Designing a minibinder against an Actinomycetes restriction endonuclease

How can a small protein hold on to a surface that offers both the polar backbone of a strand and the oily side chains of nearby helices? That was the problem at this site on a restriction endonuclease from Actinomycetes. All structures and binding effects here were computed, and none has been tested experimentally.

The target sequence was MSQLAQQLLSHLESSMELITALHIHGAQSRAIQDTVGRLLEDRLGFGSEVVLAPQDGLVTRARPDFFFELGPGRGIVAEVERGGTTANNHDLKDLWKAHIAINAQHLFLVVPMALQSESGAVRERPYPKVVWRIGAFFGEPRREVDVLSVHVFGY

The 63-residue binder began as MKILSSKFAFPISFNKDGKISVDKELLEKYIKKVRESSGSESEDALELLKEIKEIVEKLKKKQ

This is the structural model for those sequences.
Amino acid sequence: MSQLAQQLLSHLESSMELITALHIHGAQSRAIQDTVGRLLEDRLGFGSEVVLAPQDGLVTRARPDFFFELGPGRGIVAEVERGGTTANNHDLKDLWKAHIAINAQHLFLVVPMALQSESGAVRERPYPKVVWRIGAFFGEPRREVDVLSVHVFGY
Amino acid sequence: MKILSSKFAFPISFNKDGKISVDKELLEKYIKKVRESSGSESEDALELLKEIKEIVEKLKKKQ
């Protein structure tokens, strides 16, 4: 599991010039998701558009962006975010997906380090916000989630 | 449009035991590297790294 996290970091670093060129204001989130998705699928072996466990209890299904099976009943959910990461609570919704998924115990959450306005100025820094918000669910007995680990990556 | 370099984007992880996994030495090295740079992109990167450091310290105090 930690080997996959280090591999993802290495691939993100190797692709950073491409990712940076795509990471501009104006709705290029599909291009970034495609680029990171190719790293997850082609380099790391994640599946895309996976529907987790049709019989996953109180919900009809969980549909993560990407999923890696570690073994029977064990897996990693991976999500790639851009706009709305904290403002629309996408980070917390991603944590909830991992929480309810019977076959997933780990989350790889890929979020922007910063977002730009039309002028190119930084308007938001999602990465530190996500770290704070996700961290609130670990080490706090009243906020326990059924998630063994979360790895937060920045681009 | 070089806001940040991924060279310091080492992942921060959380475990069910409430432990935060962070390479503090690496984070401090990135802060030093950014301080030795100039320009508005360097200022934004430094503010980001300082915010990350402060958040990690707050979270570790809760443990």

The binder's first strand paired with the target's backbone at Val150 and Val152, while its second helix lay against target Pro128, Val131 and Trp132. This design was the current lead at the outset.

The first step replaced binder Phe10 with Gln, Asp44 with Gln and Lys62 with Pro, and was predicted to impair binding. Phe10 had grazed the target, Asp44 had rested on target Val122, and Lys62 had formed a salt bridge with target Glu140. Proline lacks that charge and disrupts helices, but the model could not place the variant reliably, leaving the cause open.

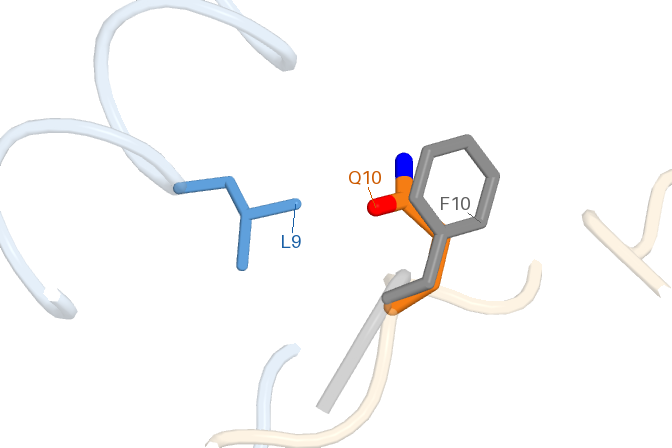
Binder Phe10 to Gln is shown near target Leu9, with the old side chain gray, the new one orange and the target blue. Each close-up shows one of several predicted models, with close polar atoms joined by dashes; a bond that most other predictions lack is treated as absent in the text.

Lys7 to His with Ile55 to Phe gave a poorer predicted binder. Lys7 had no steady partner, whereas Ile55 had fitted against target Pro128, Val131 and Trp132. No dependable complex emerged, perhaps because a rigid ring fitted that patch badly.

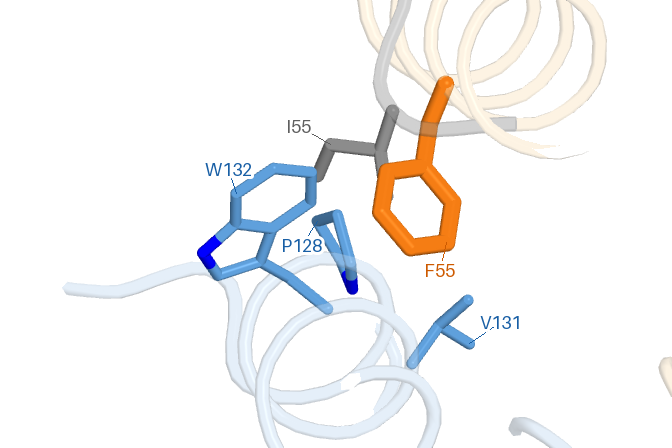
Ile55 to Phe is shown with target Pro128, Val131 and Trp132.

Next, Ile52 to Val and Leu59 to Lys were predicted to be damaging. Ile52 had touched target Tyr127 and Pro128, and Leu59 had covered target Val131, Trp132 and Gly135. The new arrangement was uncertain, but trimming one hydrophobic side chain and charging another plausibly weakened this face.

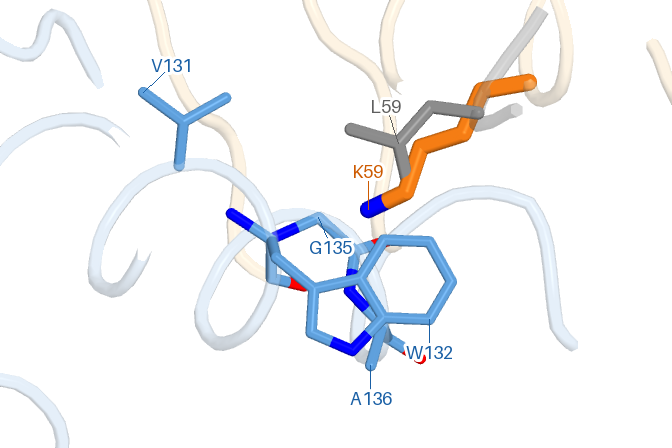
Leu59 to Lys is overlaid on the earlier pose beside target Val131, Trp132, Gly135 and Ala136.

With Ser13 to Asp and Glu51 to Asp, the design was less likely to bind, by the model. The original residues had met target His151 and Pro128, respectively. Aspartate is often unfavorable within strands and helices, a possible explanation, though there was no trustworthy structure to check.

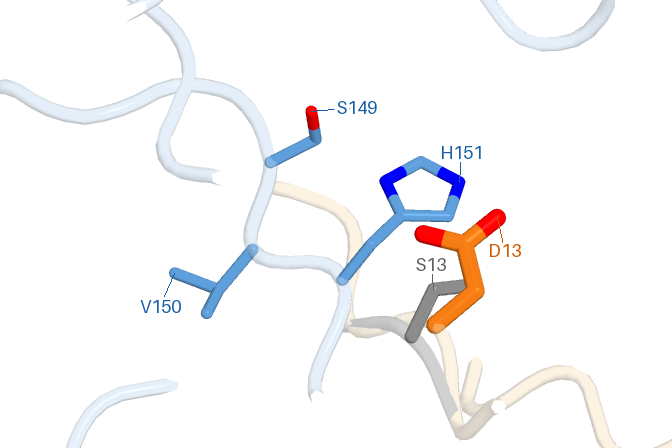
Ser13 to Asp appears beside target Ser149, Val150 and His151.

Ser6 to Thr and Ser13 to Arg were predicted to be tolerated, with no clear gain, and were not kept. Thr6 only brushed the target, and Arg13 lay against target His151 as serine had, suggesting room for a longer side chain.

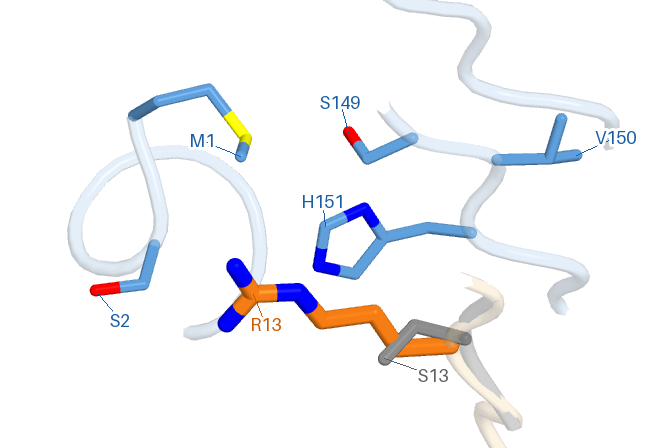
Ser13 to Arg appears with target residues including Ser149, Val150 and His151.

Phe14 to Leu with Leu59 to Phe made binding less likely, by the model. Phe14 had nestled among target Val131, Ile134, Gly135 and Phe138. Leucine may have underfilled that hollow, or the ring at 59 may have fitted poorly; the variant found no convincing placement.

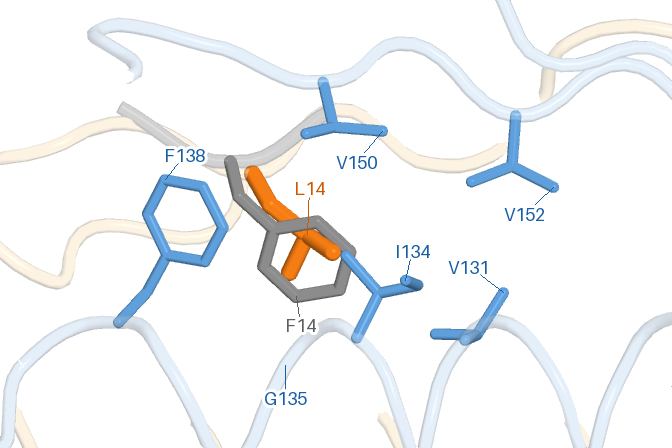
Phe14 to Leu is shown among target Val131, Ile134, Gly135 and Phe138.

Leu48 to Asp and Ile55 to Thr were predicted to impair binding. Leu48 had lain against target Met113, Arg125 and Pro128, adjoining the patch under Ile55. The resulting geometry was unresolved, but polar groups would probably lose water here with little in return.

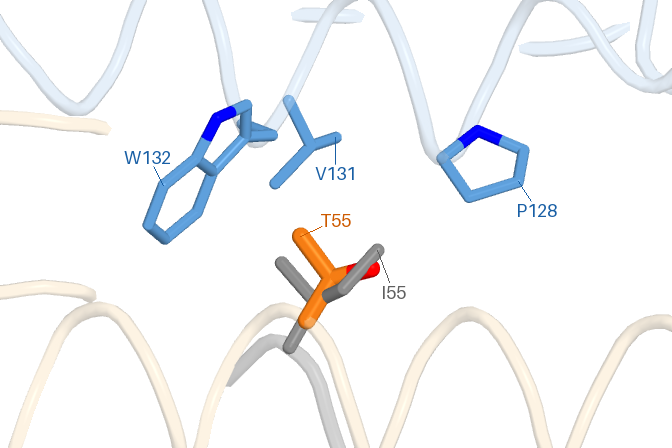
Ile55 to Thr is drawn against target Pro128, Val131 and Trp132.

Lys2 to Pro and Ser5 to Pro produced a better predicted binder, which became the current lead. Pro2 settled against target Thr20, which lysine had only grazed, while position 5 still had no steady partner. Proline restricts the backbone, so the pair may have reduced the cost of ordering this loop.

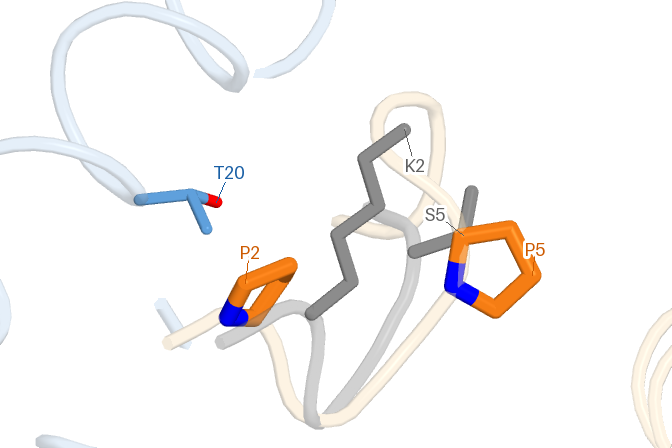
Ser5 to Pro and Lys2 to Pro are shown with target Thr20.

On that background, Glu51 to Leu and Leu59 to Phe were predicted to be damaging. Position 51 lost a salt bridge to target Arg125 and its contact with target Pro128. Phe59 still met target Trp132 and Gly135 but missed Val131. Either loss could have mattered.

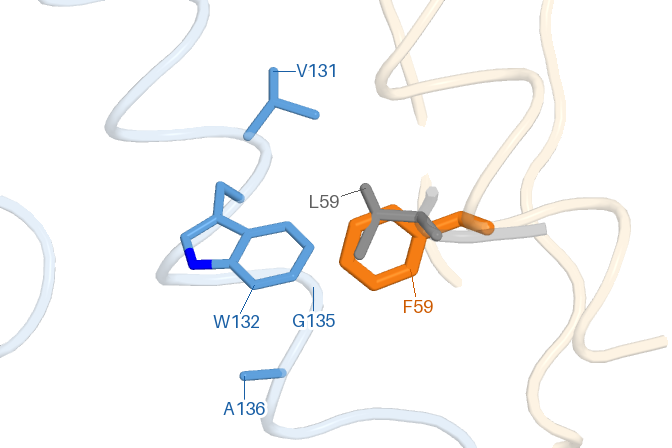
Leu59 to Phe is drawn with target Val131, Trp132, Gly135 and Ala136.

Asn15 to Asp with Lys62 to Arg was predicted to improve binding, and both were carried forward. Position 15 remained peripheral. Lys62 had touched target Trp132 but sat near the like charge of target Arg143. Arginine kept the tryptophan contact, hydrogen bonded to its backbone and reached target Ala136, suggesting that its longer reach helped. However, binder Pro2 and Ile3 also gained hydrogen bonds, to target Gln116 and His23, and neither replacement was tried alone.

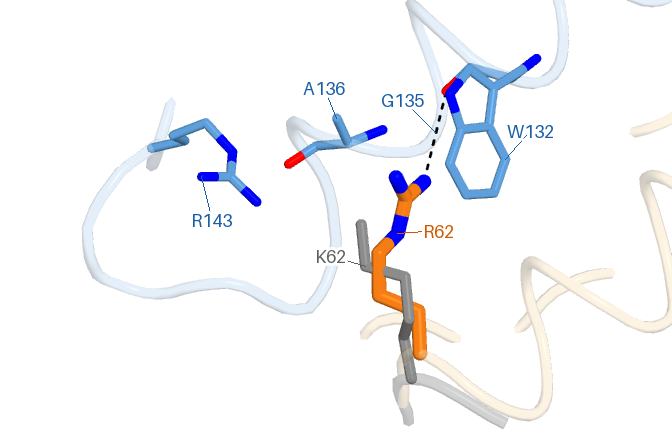
Lys62 to Arg appears with target Trp132, Gly135, Ala136 and Arg143.

Ile3 to Pro and Phe10 to Met yielded a poorer predicted binder. Ile3 had contacted target Ser29, Pro112 and Leu115 and hydrogen bonded to His23; proline, shorter and lacking a backbone NH, kept none of this. Position 10 lost its backbone pairing with target Gly154, so both loop and strand seemed to loosen.

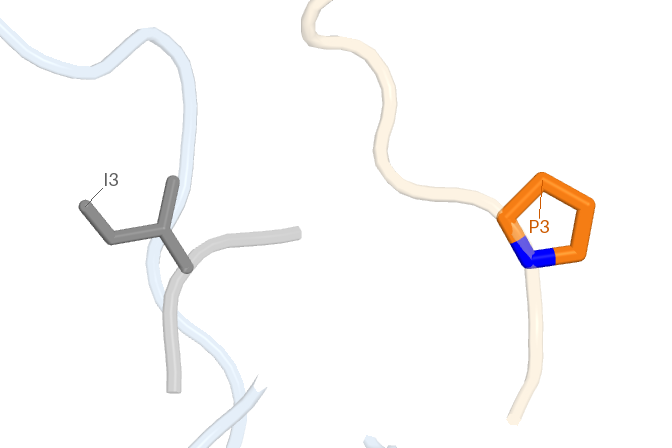
Ile3 to Pro is shown with the old binder overlaid on the new pose and no target residue close enough to draw.

Asp17 to Glu with Gly18 to Asp was predicted to impair binding. Their faint contacts around target Gly139 vanished, as did the distant hydrogen bonds of binder Pro2 and Ile3. Glycine may have permitted a bend that aspartate resisted, but the local contacts explained little.

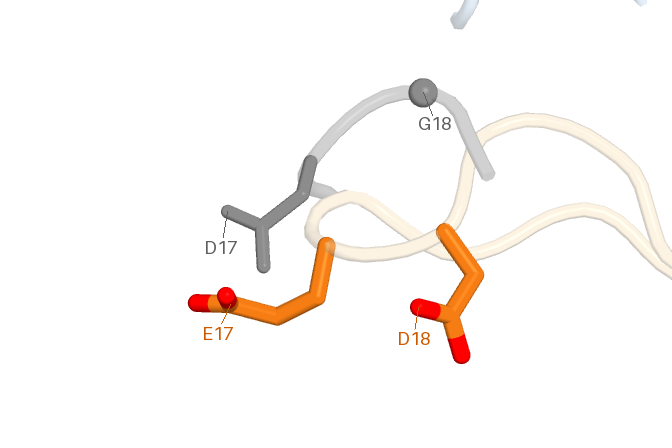
Gly18 to Asp and Asp17 to Glu are shown with the old binder overlaid on the new pose and no target residue in drawing range.

Ala9 to Leu, Asp17 to Glu and Arg62 to Asn left the design far less likely to bind, by the model. Position 9 shifted from target Leu12 to Glu13, an awkward partner for an oily side chain. The short Asn62 lost the hydrogen bond to target Trp132 and the contact with Ala136. Glu17 had no steady partner, and binder Pro2 and Ile3 again lost hydrogen bonds, so the damage may have been cumulative.

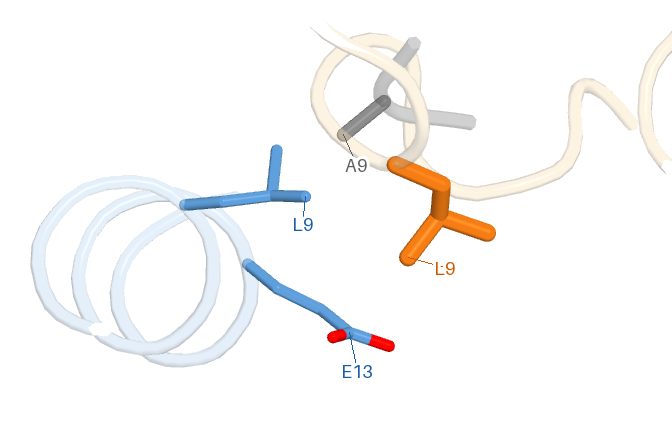
Ala9 to Leu appears near target Leu9 and Glu13, with the old binder overlaid on the new pose.

The step combining Met1 to Gln, Pro11 to Ile and Ser21 to Thr was predicted to be advantageous and gave the new current lead. Position 1 traded contact with target Arg123 for a backbone hydrogen bond to target Ser29. Ile11 kept proline's contacts with target Leu9 and Phe153 and added His151, to which binder Ser13 now hydrogen bonded. Thr21 had no steady partner. Isoleucine favors strands, making it a plausible but unproven contributor.

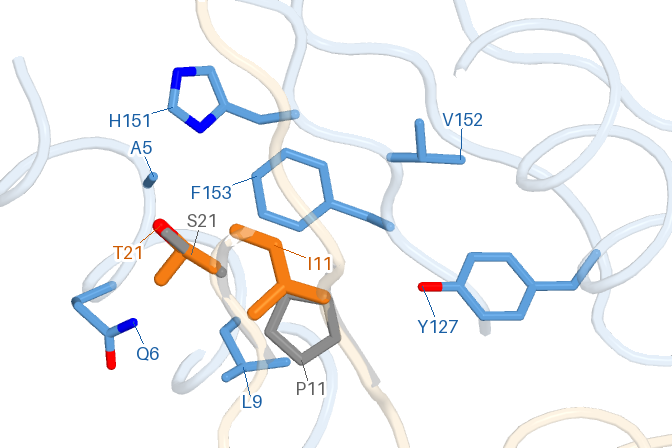
Pro11 to Ile and Ser21 to Thr appear with target residues including Leu9, His151 and Phe153.

Glu47 to Asp, Leu48 to Gln and Glu51 to Leu left predicted binding about unchanged and were set aside. Position 47 stayed marginal. Leu51 gave up the salt bridge to target Arg125, but binder Asp44 formed one, and Gln48 hydrogen bonded to that arginine and the backbone of target Met113. These gains apparently offset the losses.

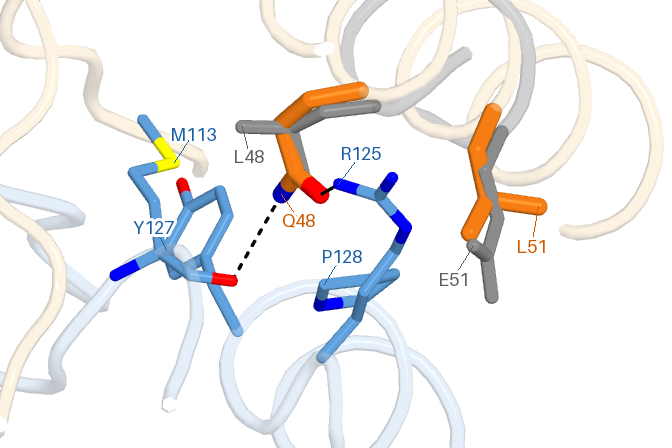
Leu48 to Gln and Glu51 to Leu are drawn with target Met113, Arg125, Tyr127 and Pro128.

Phe8 to Tyr and Tyr30 to Phe made a poorer predicted binder. Adding a hydroxyl at 8 cost the close contact with target Met113, and removing one at 30 eliminated a hydrogen bond to target Glu13. Each original ring seemed better matched to its partner's polarity.

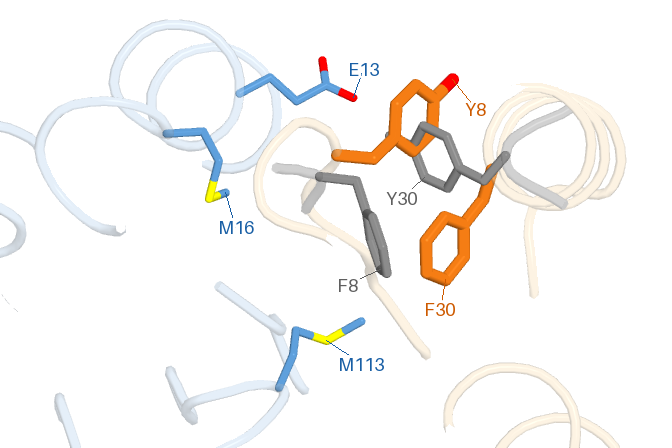
Phe8 to Tyr and Tyr30 to Phe appear with target Glu13, Met16 and Met113.

Leu4 to Ile with Ile55 to Tyr was predicted to be severely damaging. Ile4 kept its backbone bond to target Ala114 and added contacts with target Leu115 and Val122, while Tyr55 lost target Val131. A ring at 55 was again suspect, although the contacts hardly explained so large a drop.

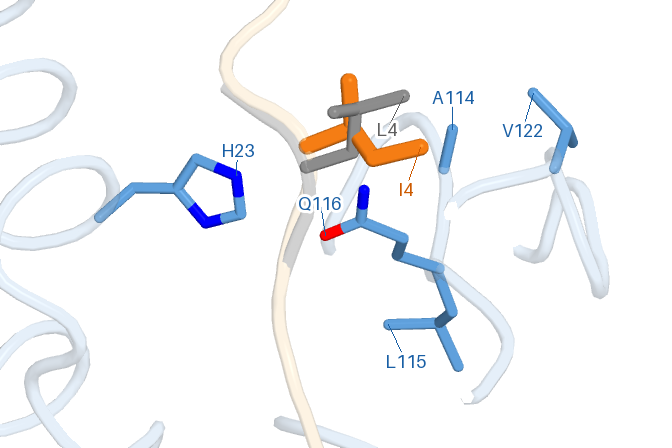
Leu4 to Ile is shown among target His23, Ala114, Leu115, Gln116 and Val122.

The best design overall, a far better predicted binder than the start, carried Gln1, Pro2, Pro5, Ile11, Asp15, Thr21 and Arg62. Its sequence was QPILPSKFAFIISFDKDGKITVDKELLEKYIKKVRESSGSESEDALELLKEIKEIVEKLKKRQ

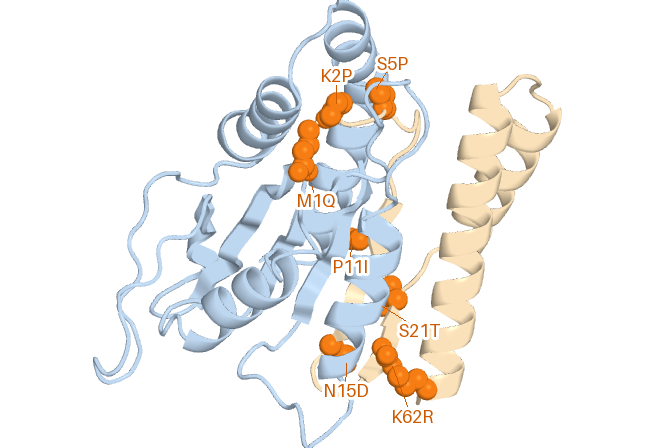
The whole final complex is shown with the target pale blue, the binder pale orange and the side chains changed from the start as orange spheres.

What, then, did this target want? The predictions favored a binder strand whose positions 10, 12, 14 and 16 paired with the target's backbone from Gly154 to Leu148, with a branched hydrophobic residue at 11 and phenylalanine at 10 and 14. Ahead of it, they favored a loop with prolines at 2 and 5, Ile3 against the target and Phe8 on target Met113. Binder Tyr30 supplied a hydroxyl for target Glu13.

On the binder's second helix, the predictions favored aliphatic side chains at 52, 55 and 59, arginine at 62 reaching target Trp132, and an acidic partner for target Arg125. Position 48 accepted leucine or a hydrogen-bonding glutamine. They disfavored variants with rings or polar groups at 55 and 59, proline at 3, or aspartate at 13, 18 or 48, although each warning rested on replacements made in combination.